Target, an FCP1 homology domain-containing protein from a marine sediment metagenome: MSLPIFIDIDGTLTMTGGEPWGEPCPERLQRVRDLVAAGEEVVIWSGGGTAYARAFADKHGLEVMAVVGKPGLMVDDNPNLRPEQRLQTVLPEDFFHDC

Starting antibody Fv: VH: EVQLQQSGPELVQPGASVKISCKTSGYTNDNYLVHWVKQSHGKSLEWIGGILFRFGITSYKQSFKDKATLTVDKSSSTAYMELNSLTSEDSAVYYCATTNFDYWGQGTLVTVSA VL: DILLTQSPAILSVSPGERVSFSCRASQSIDNDLHWFQQRINGSPRLLIEYASNLASGIPSRFSGSGSGTDFTLTINSVESEDIADYYCQQGKSRPVTFGSGTKLEIK

Predicted structure:
């Protein structure tokens, strides 16, 4: 079972941060749609919060599994995860080749 | 416990190719990046590139784009790096490492004969 | 590419002394600076991630500080097992780059 992929907005799907948003990368948006079409569970998330992220997804027609704000507090019975249990984070250029 | 086990040392002639393996174990899923790093004798570490294990998506340092090819075999949990057109400048120890460089393979010595 | 300049090239200290390693970046990398130890014939070992966070299993005598362009690794009381080369590495942008290293010797 594949785990969801969490994809940031500012500096990832857009080339710069900003409010409302920096300039989007159309190729990266299309890559997200392609992932969803291939059956991947994609979540769009942002430090700007859920309403901010939802507005972006709606504007660009991103139909993903979920759109949420980045967590401010996580409640978990495993607060001290071993390295192999942690969320793996990569740079946009590790995942996307465009823009 | 995550472990990266690399293939053994290689002694090769100039102009040949070599393929180094990096077997990963201890991950519960395939959502990690494998980096490849070169260390020439007595010199610092040089990043070659990385490959996302789940997707096979690669990125390379520009100087290695025509030298190295990164692949994965998900069924054996093994990442590979192939070095082509070997010269004496390619003689080095080559490491694989994980996403945050928190786990490293033991290194593979490649010696290109004079 | 982001250049990381380590100084000095060689540090020679007595057991029990405090020692500090310097790493300077050619442009701001925020706190995306990581420190590694490499003993003779060994693989690199992560010591400090994100400038100041001690990696799992690393003794508390190691610490890191800095942000932006200037970073320091400190060993507050050097032990003989600390004989090694030390490297800094930035993860802010690709390509990943490493410093040239500092060799720690115990006299």
């Amino acid at each position: 079972m594949s785990l969801p992929i969490f994809i940031d907005i500012d500096g990832t799907l857009t080339m710069t941060g900003g409010e409302p948003w920096g300039e989007p990368c159309p190729e990266r948006l299309q890559r997200v749609r392609d992932l969803v079409a291939a059956g991947e569970e994609v979540v769009i998330w942002s430090g700007g919060g859920t309403a901010y992220a939802r507005a972006f997804a709606d504007k660009h027609g991103l139909e993903v599994m979920a759109v949420v704000g980045k967590p401010g507090l996580m409640v978990d019975d495993n607060p001290n995860l071993r390295p192999e249990q942690r969320l793996q984070t990569v740079l946009p250029e590790d995942f996307f080749h465009d823009c | 416990e995550v472990q990266l086990q690399q293939s053994g040392p290689e002694l090769v002639q100039p102009g040949a190719s070599v393929k180094i393996s990096c077997k990963t174990s201890g991950y519960t899923n395939d959502n990690y990046l494998v980096h490849w790093v070169k260390q020439s004798h007595g010199k610092s570490l040089e990043w070659i590139g990385g490959i996302l294990f789940r997707f096979g998506i690669t990125s390379y340092k520009q100087s290695f784009k025509d030298k190295a090819t990164l692949t994965v075999d998900k069924s054996s949990s093994t990442a590979y790096m192939e070095l082509n057109s070997l010269t004496s400048e390619d003689s080095a120890v080559y490491y694989c490492a994980t996403t945050n460089f928190d786990y490293w393979g033991q290194g593979t010595l490649v010696t290109v004969s004079a | 590419d982001i250049l990381l300049t380590q100084s000095p090239a060689i540090l020679s200290v007595s057991p029990g002394e405090r020692v500090s390693f310097s790493c300077r970046a050619s442009q701001s990398i925020d706190n995306d600076l990581h420190w590694f130890q490499q003993r003779i014939n060994g693989s690199p070992r992560l010591l400090i991630e994100y400038a100041s966070n001690l990696a799992s299993g690393i003794p508390s005598r190691f610490s890191g500080s800095g942000s932006g362009t200037d970073f320091t690794l400190t060993i507050n009381s050097v032990e003989s097992e600390d004989i090694a080369d030390y490297y800094c590495q930035q993860g802010k942008s690709r390509p990943v780059t490493f410093g040239s290293g500092t060799k720690l010797e115990i006299k």

The site combines the target's N-terminal Leu3 and Ile5, Glu40, and the stretch from Pro83 to His97. CDR-H2 gathers around target Phe95, while CDR-H1 reaches Leu3, Glu84, Gln88, Val90 and Asp94. Salt bridges join VH Arg54 to target Glu40, VL Glu49 to target Arg86, and VL Arg94 to target Asp94.

Binder residues are marked VH or VL and numbered sequentially along each chain, not by an antibody scheme. None of these binders has been made or assayed; all structures and binding effects are predictions. Each mutant is built on and compared with the template, the best design so far.

## Mutant 1: VH 54

Changing VH arginine 54 to proline sharply decreases predicted affinity. Besides pairing with target Glu40, the arginine hydrogen-bonds to the Leu3 backbone and rests against Ile5. Proline has neither its charge nor its reach and may distort the loop, although the mutant cannot be placed reliably enough to confirm this.

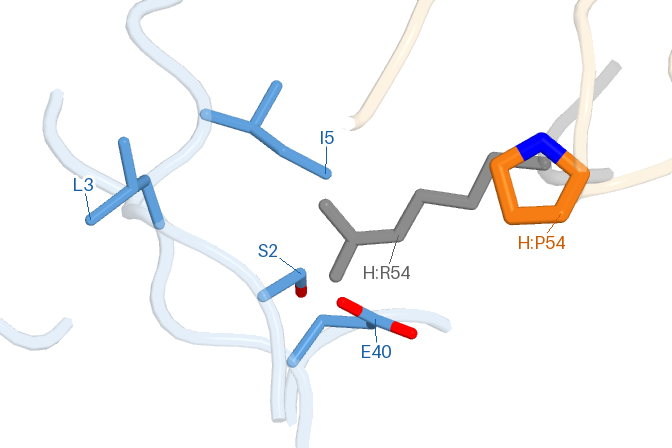
VH arginine 54 to proline near target Leu3, Ile5 and Glu40, with the old side chain gray, the new one orange and target residues blue. In every panel, a dashed line is a polar contact in that particular model; a bond that most other predictions lack is treated as absent in the text.

## Mutant 2: VH 33, 58 and 59

Together, VH leucine 33 to aspartate, threonine 58 to asparagine and serine 59 to proline are predicted to destabilize the complex greatly. No dependable binding mode emerges. The leucine lies against target Val90 and Asp94, where aspartate could lose hydrophobic contact and add repulsion. The other substitutions might disturb the backbone hydrogen bond from VH Thr58 to target His97.

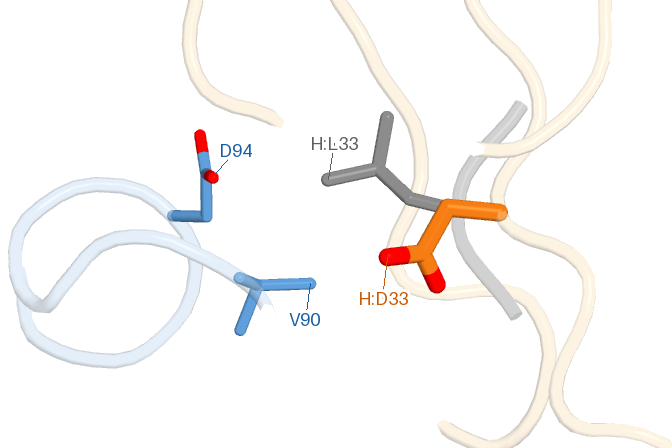
VH leucine 33 to aspartate, overlaid on the template's pose, beside target Val90 and Asp94.

## Mutant 3: VH 52

With VH leucine 52 to tyrosine, predicted affinity decreases steeply. Leucine sits against target Phe95, and the mutant's placement is uncertain. A larger, rigid ring with a polar tip probably fits this space poorly.

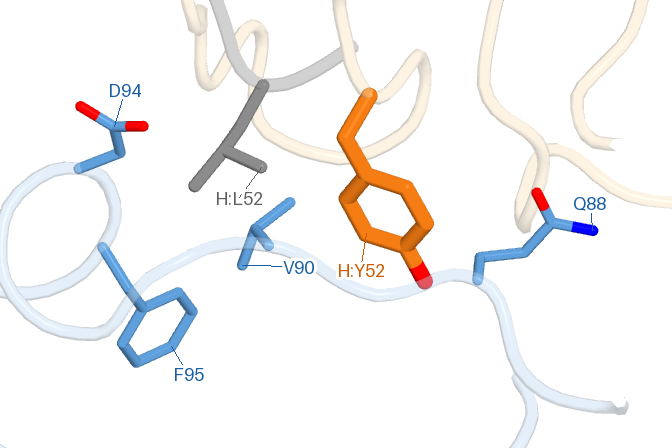
VH leucine 52 to tyrosine among target Gln88, Val90, Asp94 and Phe95.

## Mutant 4: VL 56

VL serine 56 to phenylalanine increases predicted affinity. The serine makes no lasting contact, whereas the ring reaches target Arg82 and Pro83. Proline's ring and arginine's long side chain both offer surfaces that suit an aromatic group, which likely explains the gain. This mutant becomes the template.

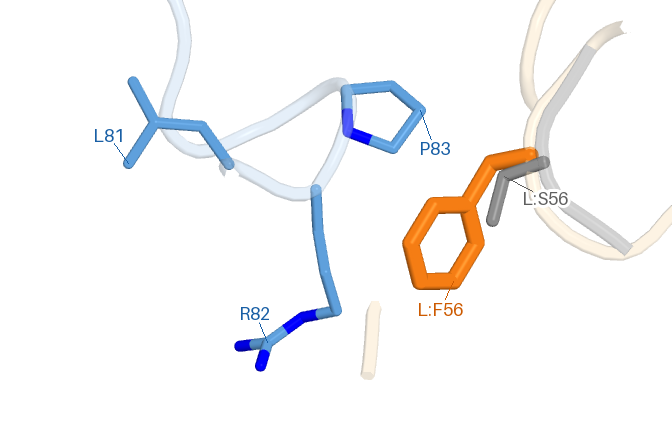
VL serine 56 to phenylalanine beside target Leu81, Arg82 and Pro83.

## Mutant 5: VH 31

VH asparagine 31 to tyrosine is predicted to stabilize the complex. Asparagine only grazes target Leu3 and Gln88; tyrosine covers Leu3 and Ile5 and hydrogen-bonds to the Leu3 backbone. VH Arg54 gives up its own bond to that backbone, and VH Leu52 loses target Val90, but the added hydrophobic contact seems to outweigh the losses. The template now carries VH Tyr31 and VL Phe56.

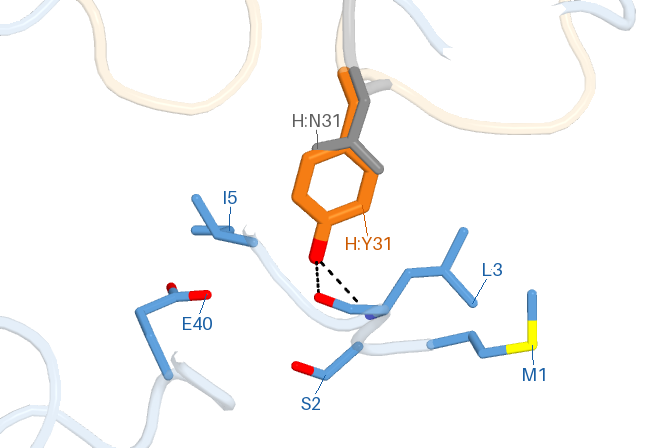
VH asparagine 31 to tyrosine near target Leu3, Ile5 and Glu40.

## Mutant 6: VH 32

On changing VH tyrosine 32 to leucine, predicted affinity decreases. The flat ring leans on target Gln88, which the shorter leucine hardly reaches. Contacts from VH Asn29 to target Leu3 and VH Tyr103 to target Glu84 also loosen, and a new salt bridge between VH Asp102 and target Arg86 apparently fails to compensate.

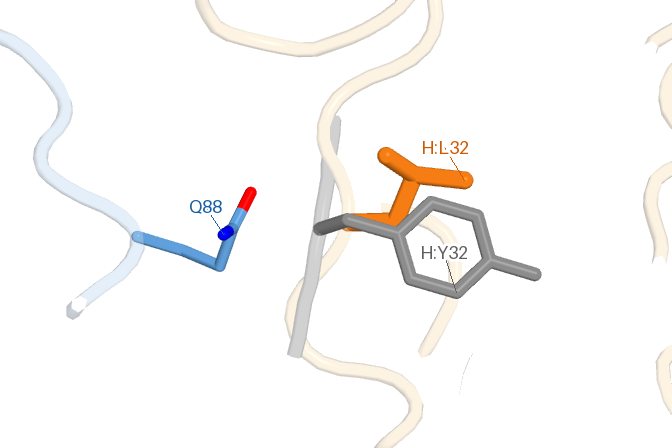
VH tyrosine 32 to leucine beside target Gln88.

## Mutant 7: VH 52

VH leucine 52 to alanine brings a large decrease in predicted affinity. Alanine loses target Phe95 and only skims Asp94, probably leaving a cavity that added contacts elsewhere cannot offset. Taken with the tyrosine result, this suggests a space suited to a medium-sized side chain.

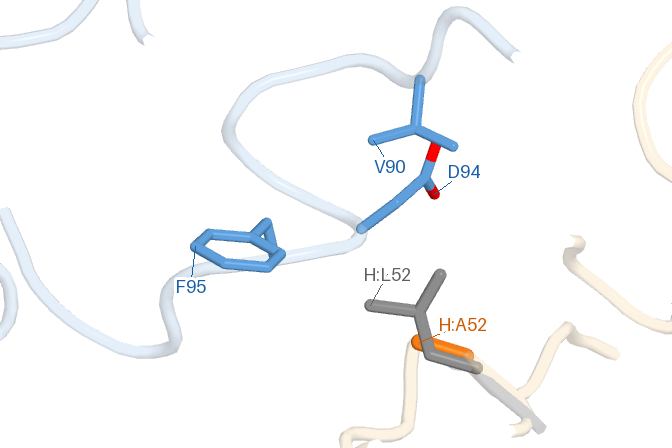
VH leucine 52 to alanine near target Val90, Asp94 and Phe95.

## Mutant 8: VH 26 and 103, VL 56

Combining VH glycine 26 to glutamine, VH tyrosine 103 to arginine and VL phenylalanine 56 to threonine is predicted to destabilize the complex severely. VH 26 remains peripheral. The arginine loses tyrosine's close fit to target Pro83 and Glu84 and its hydrogen bond to Glu84, while the threonine leaves target Arg82 and Pro83. Stripping both rings from one patch is a plausible cause, though neither is isolated here.

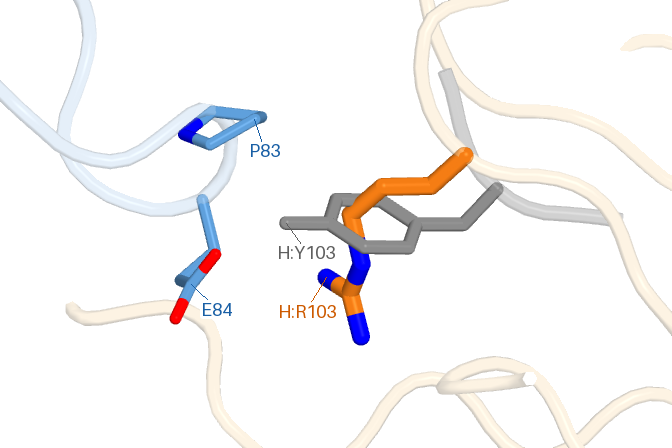
VH tyrosine 103 to arginine beside target Pro83 and Glu84.

## Mutant 9: VH 31, 52 and 99

VH tyrosine 31 to serine, leucine 52 to methionine and threonine 99 to leucine together decrease predicted affinity greatly. Serine abandons target Leu3 and Ile5, and VH Leu99 cannot keep threonine's hydrogen bond to target Gln88. Methionine retains target Phe95. Both it and VH Leu99 now meet target Val90, while VH Leu33 loses target Val90 and Asp94, perhaps through crowding. New contacts can come at the expense of existing ones.

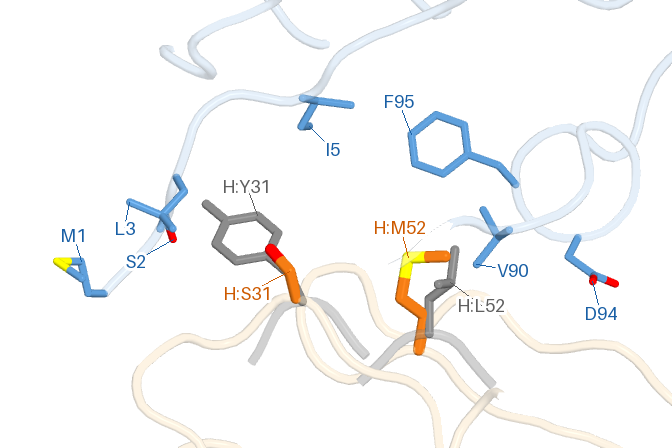
VH tyrosine 31 to serine and leucine 52 to methionine, with target Leu3, Ile5, Val90 and Phe95.

## Mutant 10: VL 92

VL lysine 92 to arginine leaves predicted affinity essentially unchanged. Both side chains are positive and merely brush target Leu91. The VL Arg94 backbone gains a hydrogen bond to target Glu93 without evident benefit, and the template keeps lysine.

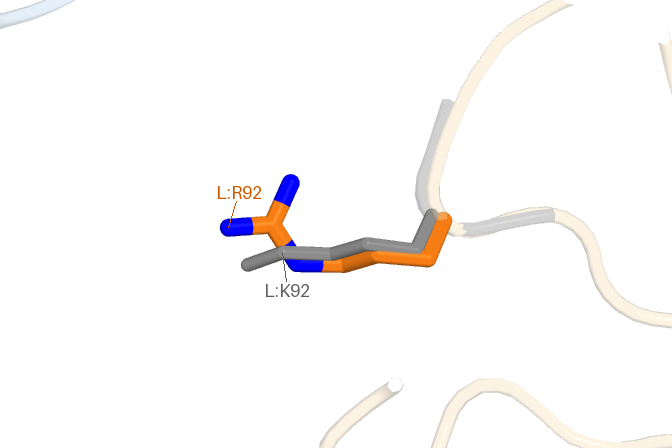
VL lysine 92 to arginine, with no target residue near enough to draw.

## Mutant 11: VH 31, 59 and 103

With VH tyrosine 31 to proline, serine 59 to alanine and tyrosine 103 to methionine, predicted affinity decreases sharply. The mutant has no trustworthy pose, so only the old contacts offer clues. The serine is marginal, but the tyrosines supply packing and hydrogen bonds at target Leu3 and Glu84, and their removal may loosen both regions.

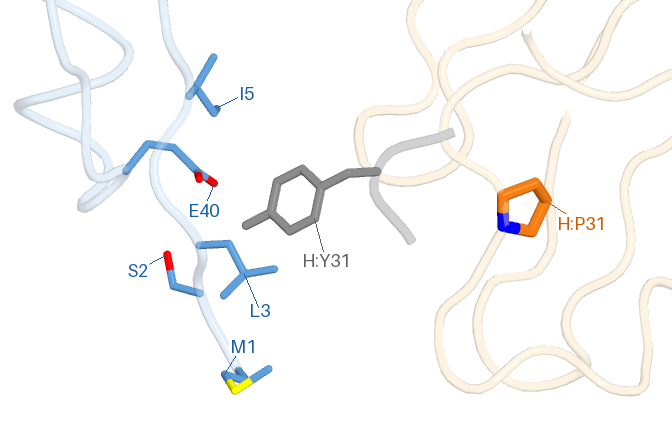
VH tyrosine 31 to proline, overlaid on the template's pose, near target Leu3, Ile5 and Glu40.

## Mutant 12: VH 52

VH leucine 52 to isoleucine is predicted to leave the complex about as stable as before. Isoleucine keeps the contact with target Phe95, suggesting that hydrophobic volume matters more here than the position of the branch. Leucine stays in the template.

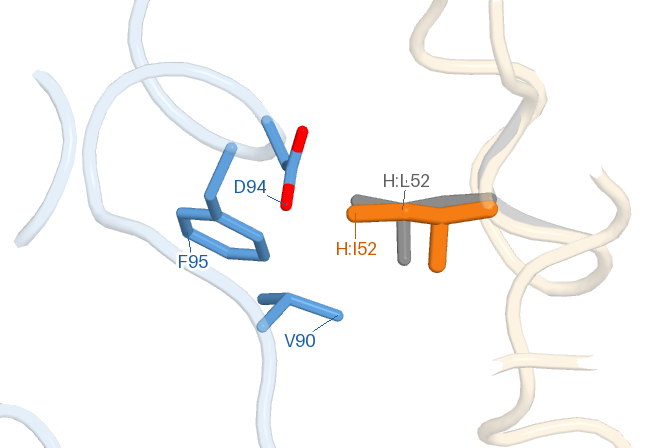
VH leucine 52 to isoleucine near target Val90, Asp94 and Phe95.

## Mutant 13: VL 94

VL arginine 94 to valine is predicted to destabilize the complex strongly. Arginine runs along target Leu91 and Glu93 and forms a salt bridge with Asp94. Short, neutral valine retains only the Glu93 contact, so both length and charge probably matter at this acidic patch.

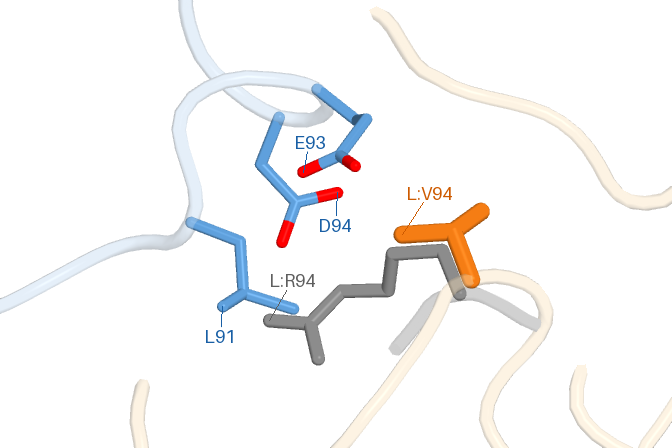
VL arginine 94 to valine beside target Leu91, Glu93 and Asp94.

## Mutant 14: VH 29 and 59, VL 94

VH asparagine 29 to valine, VH serine 59 to tyrosine and VL arginine 94 to tryptophan produce a large decrease in predicted affinity. The binding geometry is unresolved. Tryptophan cannot replace the salt bridge to target Asp94, but altered contact at target Leu3 from VH 29, or added bulk near target Glu93 from VH 59, could also contribute.

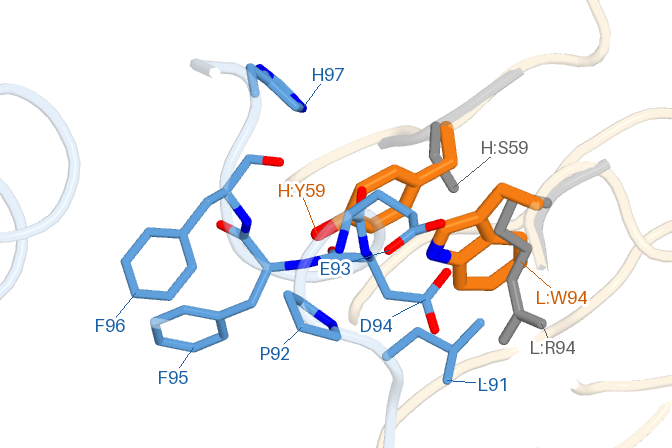
VL arginine 94 to tryptophan and VH serine 59 to tyrosine, overlaid on the template's pose, along target Leu91 to His97.

## Mutant 15: VH 52 and 103, VL 93

The combination of VH leucine 52 to valine, VH tyrosine 103 to glutamate and VL serine 93 to threonine decreases predicted affinity. Valine scarcely reaches target Phe95. Glutamate gives up tyrosine's hold on target Pro83 and Glu84 and may be repelled by the latter. VL 93 stays at the margin, making the VH substitutions the likelier causes.

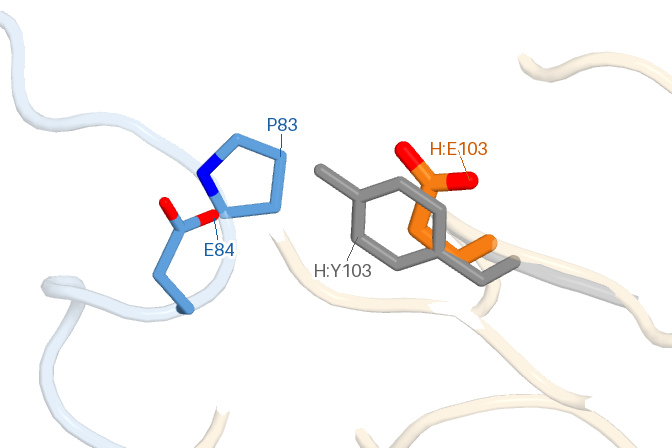
VH tyrosine 103 to glutamate beside target Pro83 and Glu84.

## Mutant 16: VL 56

Changing VL phenylalanine 56 to glutamine is predicted to destabilize the complex. Close contact with target Arg82 and Pro83 becomes glancing. Like the original serine, polar glutamine seems a poor replacement for a broad nonpolar face.

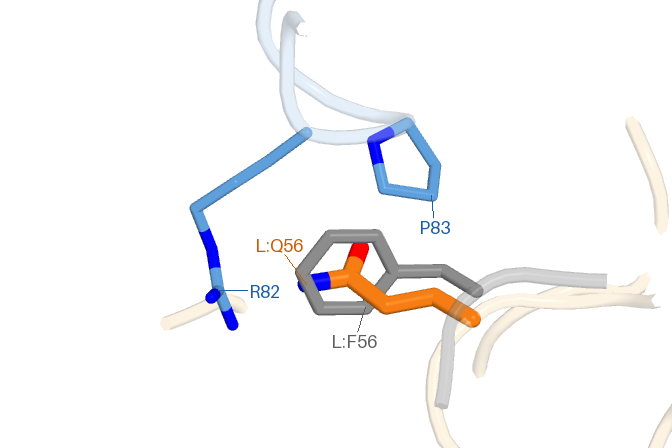
VL phenylalanine 56 to glutamine beside target Arg82 and Pro83.

## Mutant 17: VH 57

After VH isoleucine 57 to lysine, predicted affinity is about the same. Lysine keeps target Phe95 and His97, adds Phe96 and hydrogen-bonds to the Glu93 backbone. However, VH Thr58 loses its backbone hydrogen bond to target His97, so gains and losses may cancel. The substitution is not carried forward.

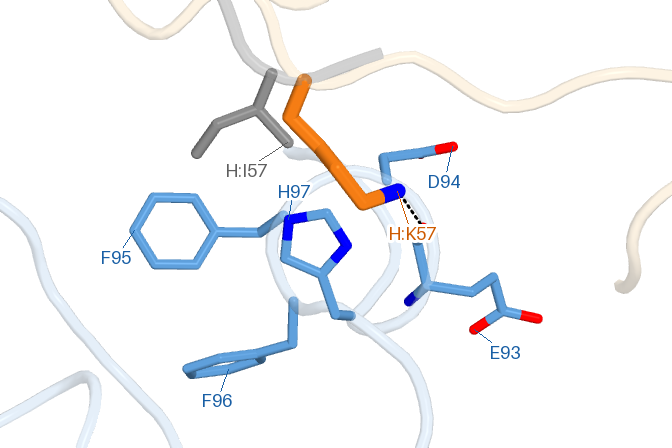
VH isoleucine 57 to lysine along target Glu93 to His97.

## Mutant 18: VH 55 and 102, VL 93

Together, VH phenylalanine 55 to leucine, VH aspartate 102 to tyrosine and VL serine 93 to glycine increase predicted affinity. Leucine keeps target Glu40 and Phe95 but loses Ile5. Tyrosine meets target Pro83, as aspartate does, and glycine remains peripheral near target Leu91. Elsewhere, VH Leu52 regains target Val90, while VH Ile57 loses target His97 and VL Phe56 loses target Pro83. A ring may suit proline better than a carboxylate does, but the contacts do not clearly explain the gain, and no substitution can be credited alone. All three are kept.

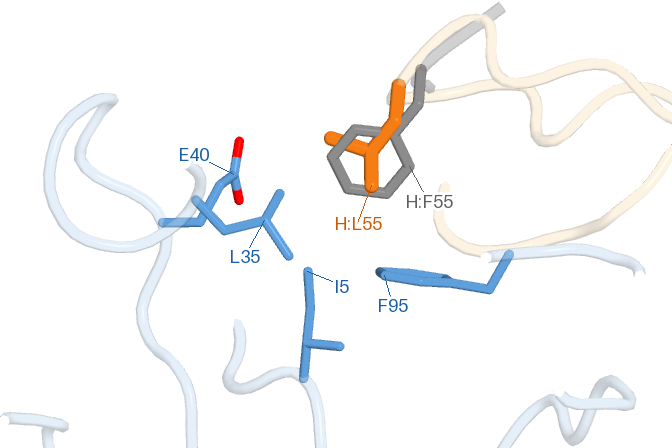
VH phenylalanine 55 to leucine among target Ile5, Leu35, Glu40 and Phe95.

## What the target asks of a binder

Mutant 18 is the best design overall, with predicted affinity far above that of the starting Fv. It carries VH Tyr31, Leu55 and Tyr102, with VL Phe56 and Gly93.

Final sequence: VH: EVQLQQSGPELVQPGASVKISCKTSGYTNDYYLVHWVKQSHGKSLEWIGGILFRLGITSYKQSFKDKATLTVDKSSSTAYMELNSLTSEDSAVYYCATTNFYYWGQGTLVTVSA VL: DILLTQSPAILSVSPGERVSFSCRASQSIDNDLHWFQQRINGSPRLLIEYASNLAFGIPSRFSGSGSGTDFTLTINSVESEDIADYYCQQGKGRPVTFGSGTKLEIK

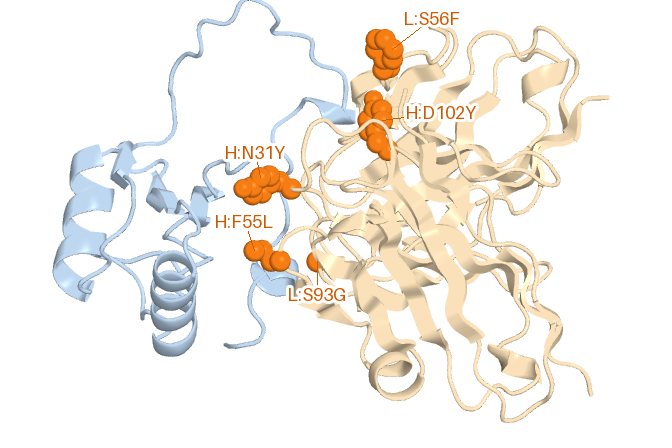
The final complex, with the target pale blue, the binder pale orange and side chains that differ from the start as orange spheres.

The predictions favor a medium-sized aliphatic residue, leucine or isoleucine, at VH 52 against target Phe95. Around this hydrophobic patch, they favor long, positive side chains facing the target's acids: arginine at VH 54 for Glu40 and at VL 94 for Asp94.

Aromatic rings extend the modelled interface. Single substitutions support tyrosine at VH 31 for target Leu3 and Ile5, tyrosine at VH 32 for target Gln88, and phenylalanine at VL 56 near target Arg82 and Pro83. VH Leu33, Thr99, Tyr102 and Tyr103 also appear well placed, though their evidence comes from combined substitutions. VH 57 tolerates lysine and VL 92 arginine, without predicted gain.

The predictions argue against alanine or tyrosine at VH 52, against removing either salt-bridging arginine, and against trading the rings at VH 31, VH 32 and VL 56 for smaller nonaromatic side chains. More tentatively, they disfavor prolines in the contacting loops and acidic residues facing target Glu84 or Asp94.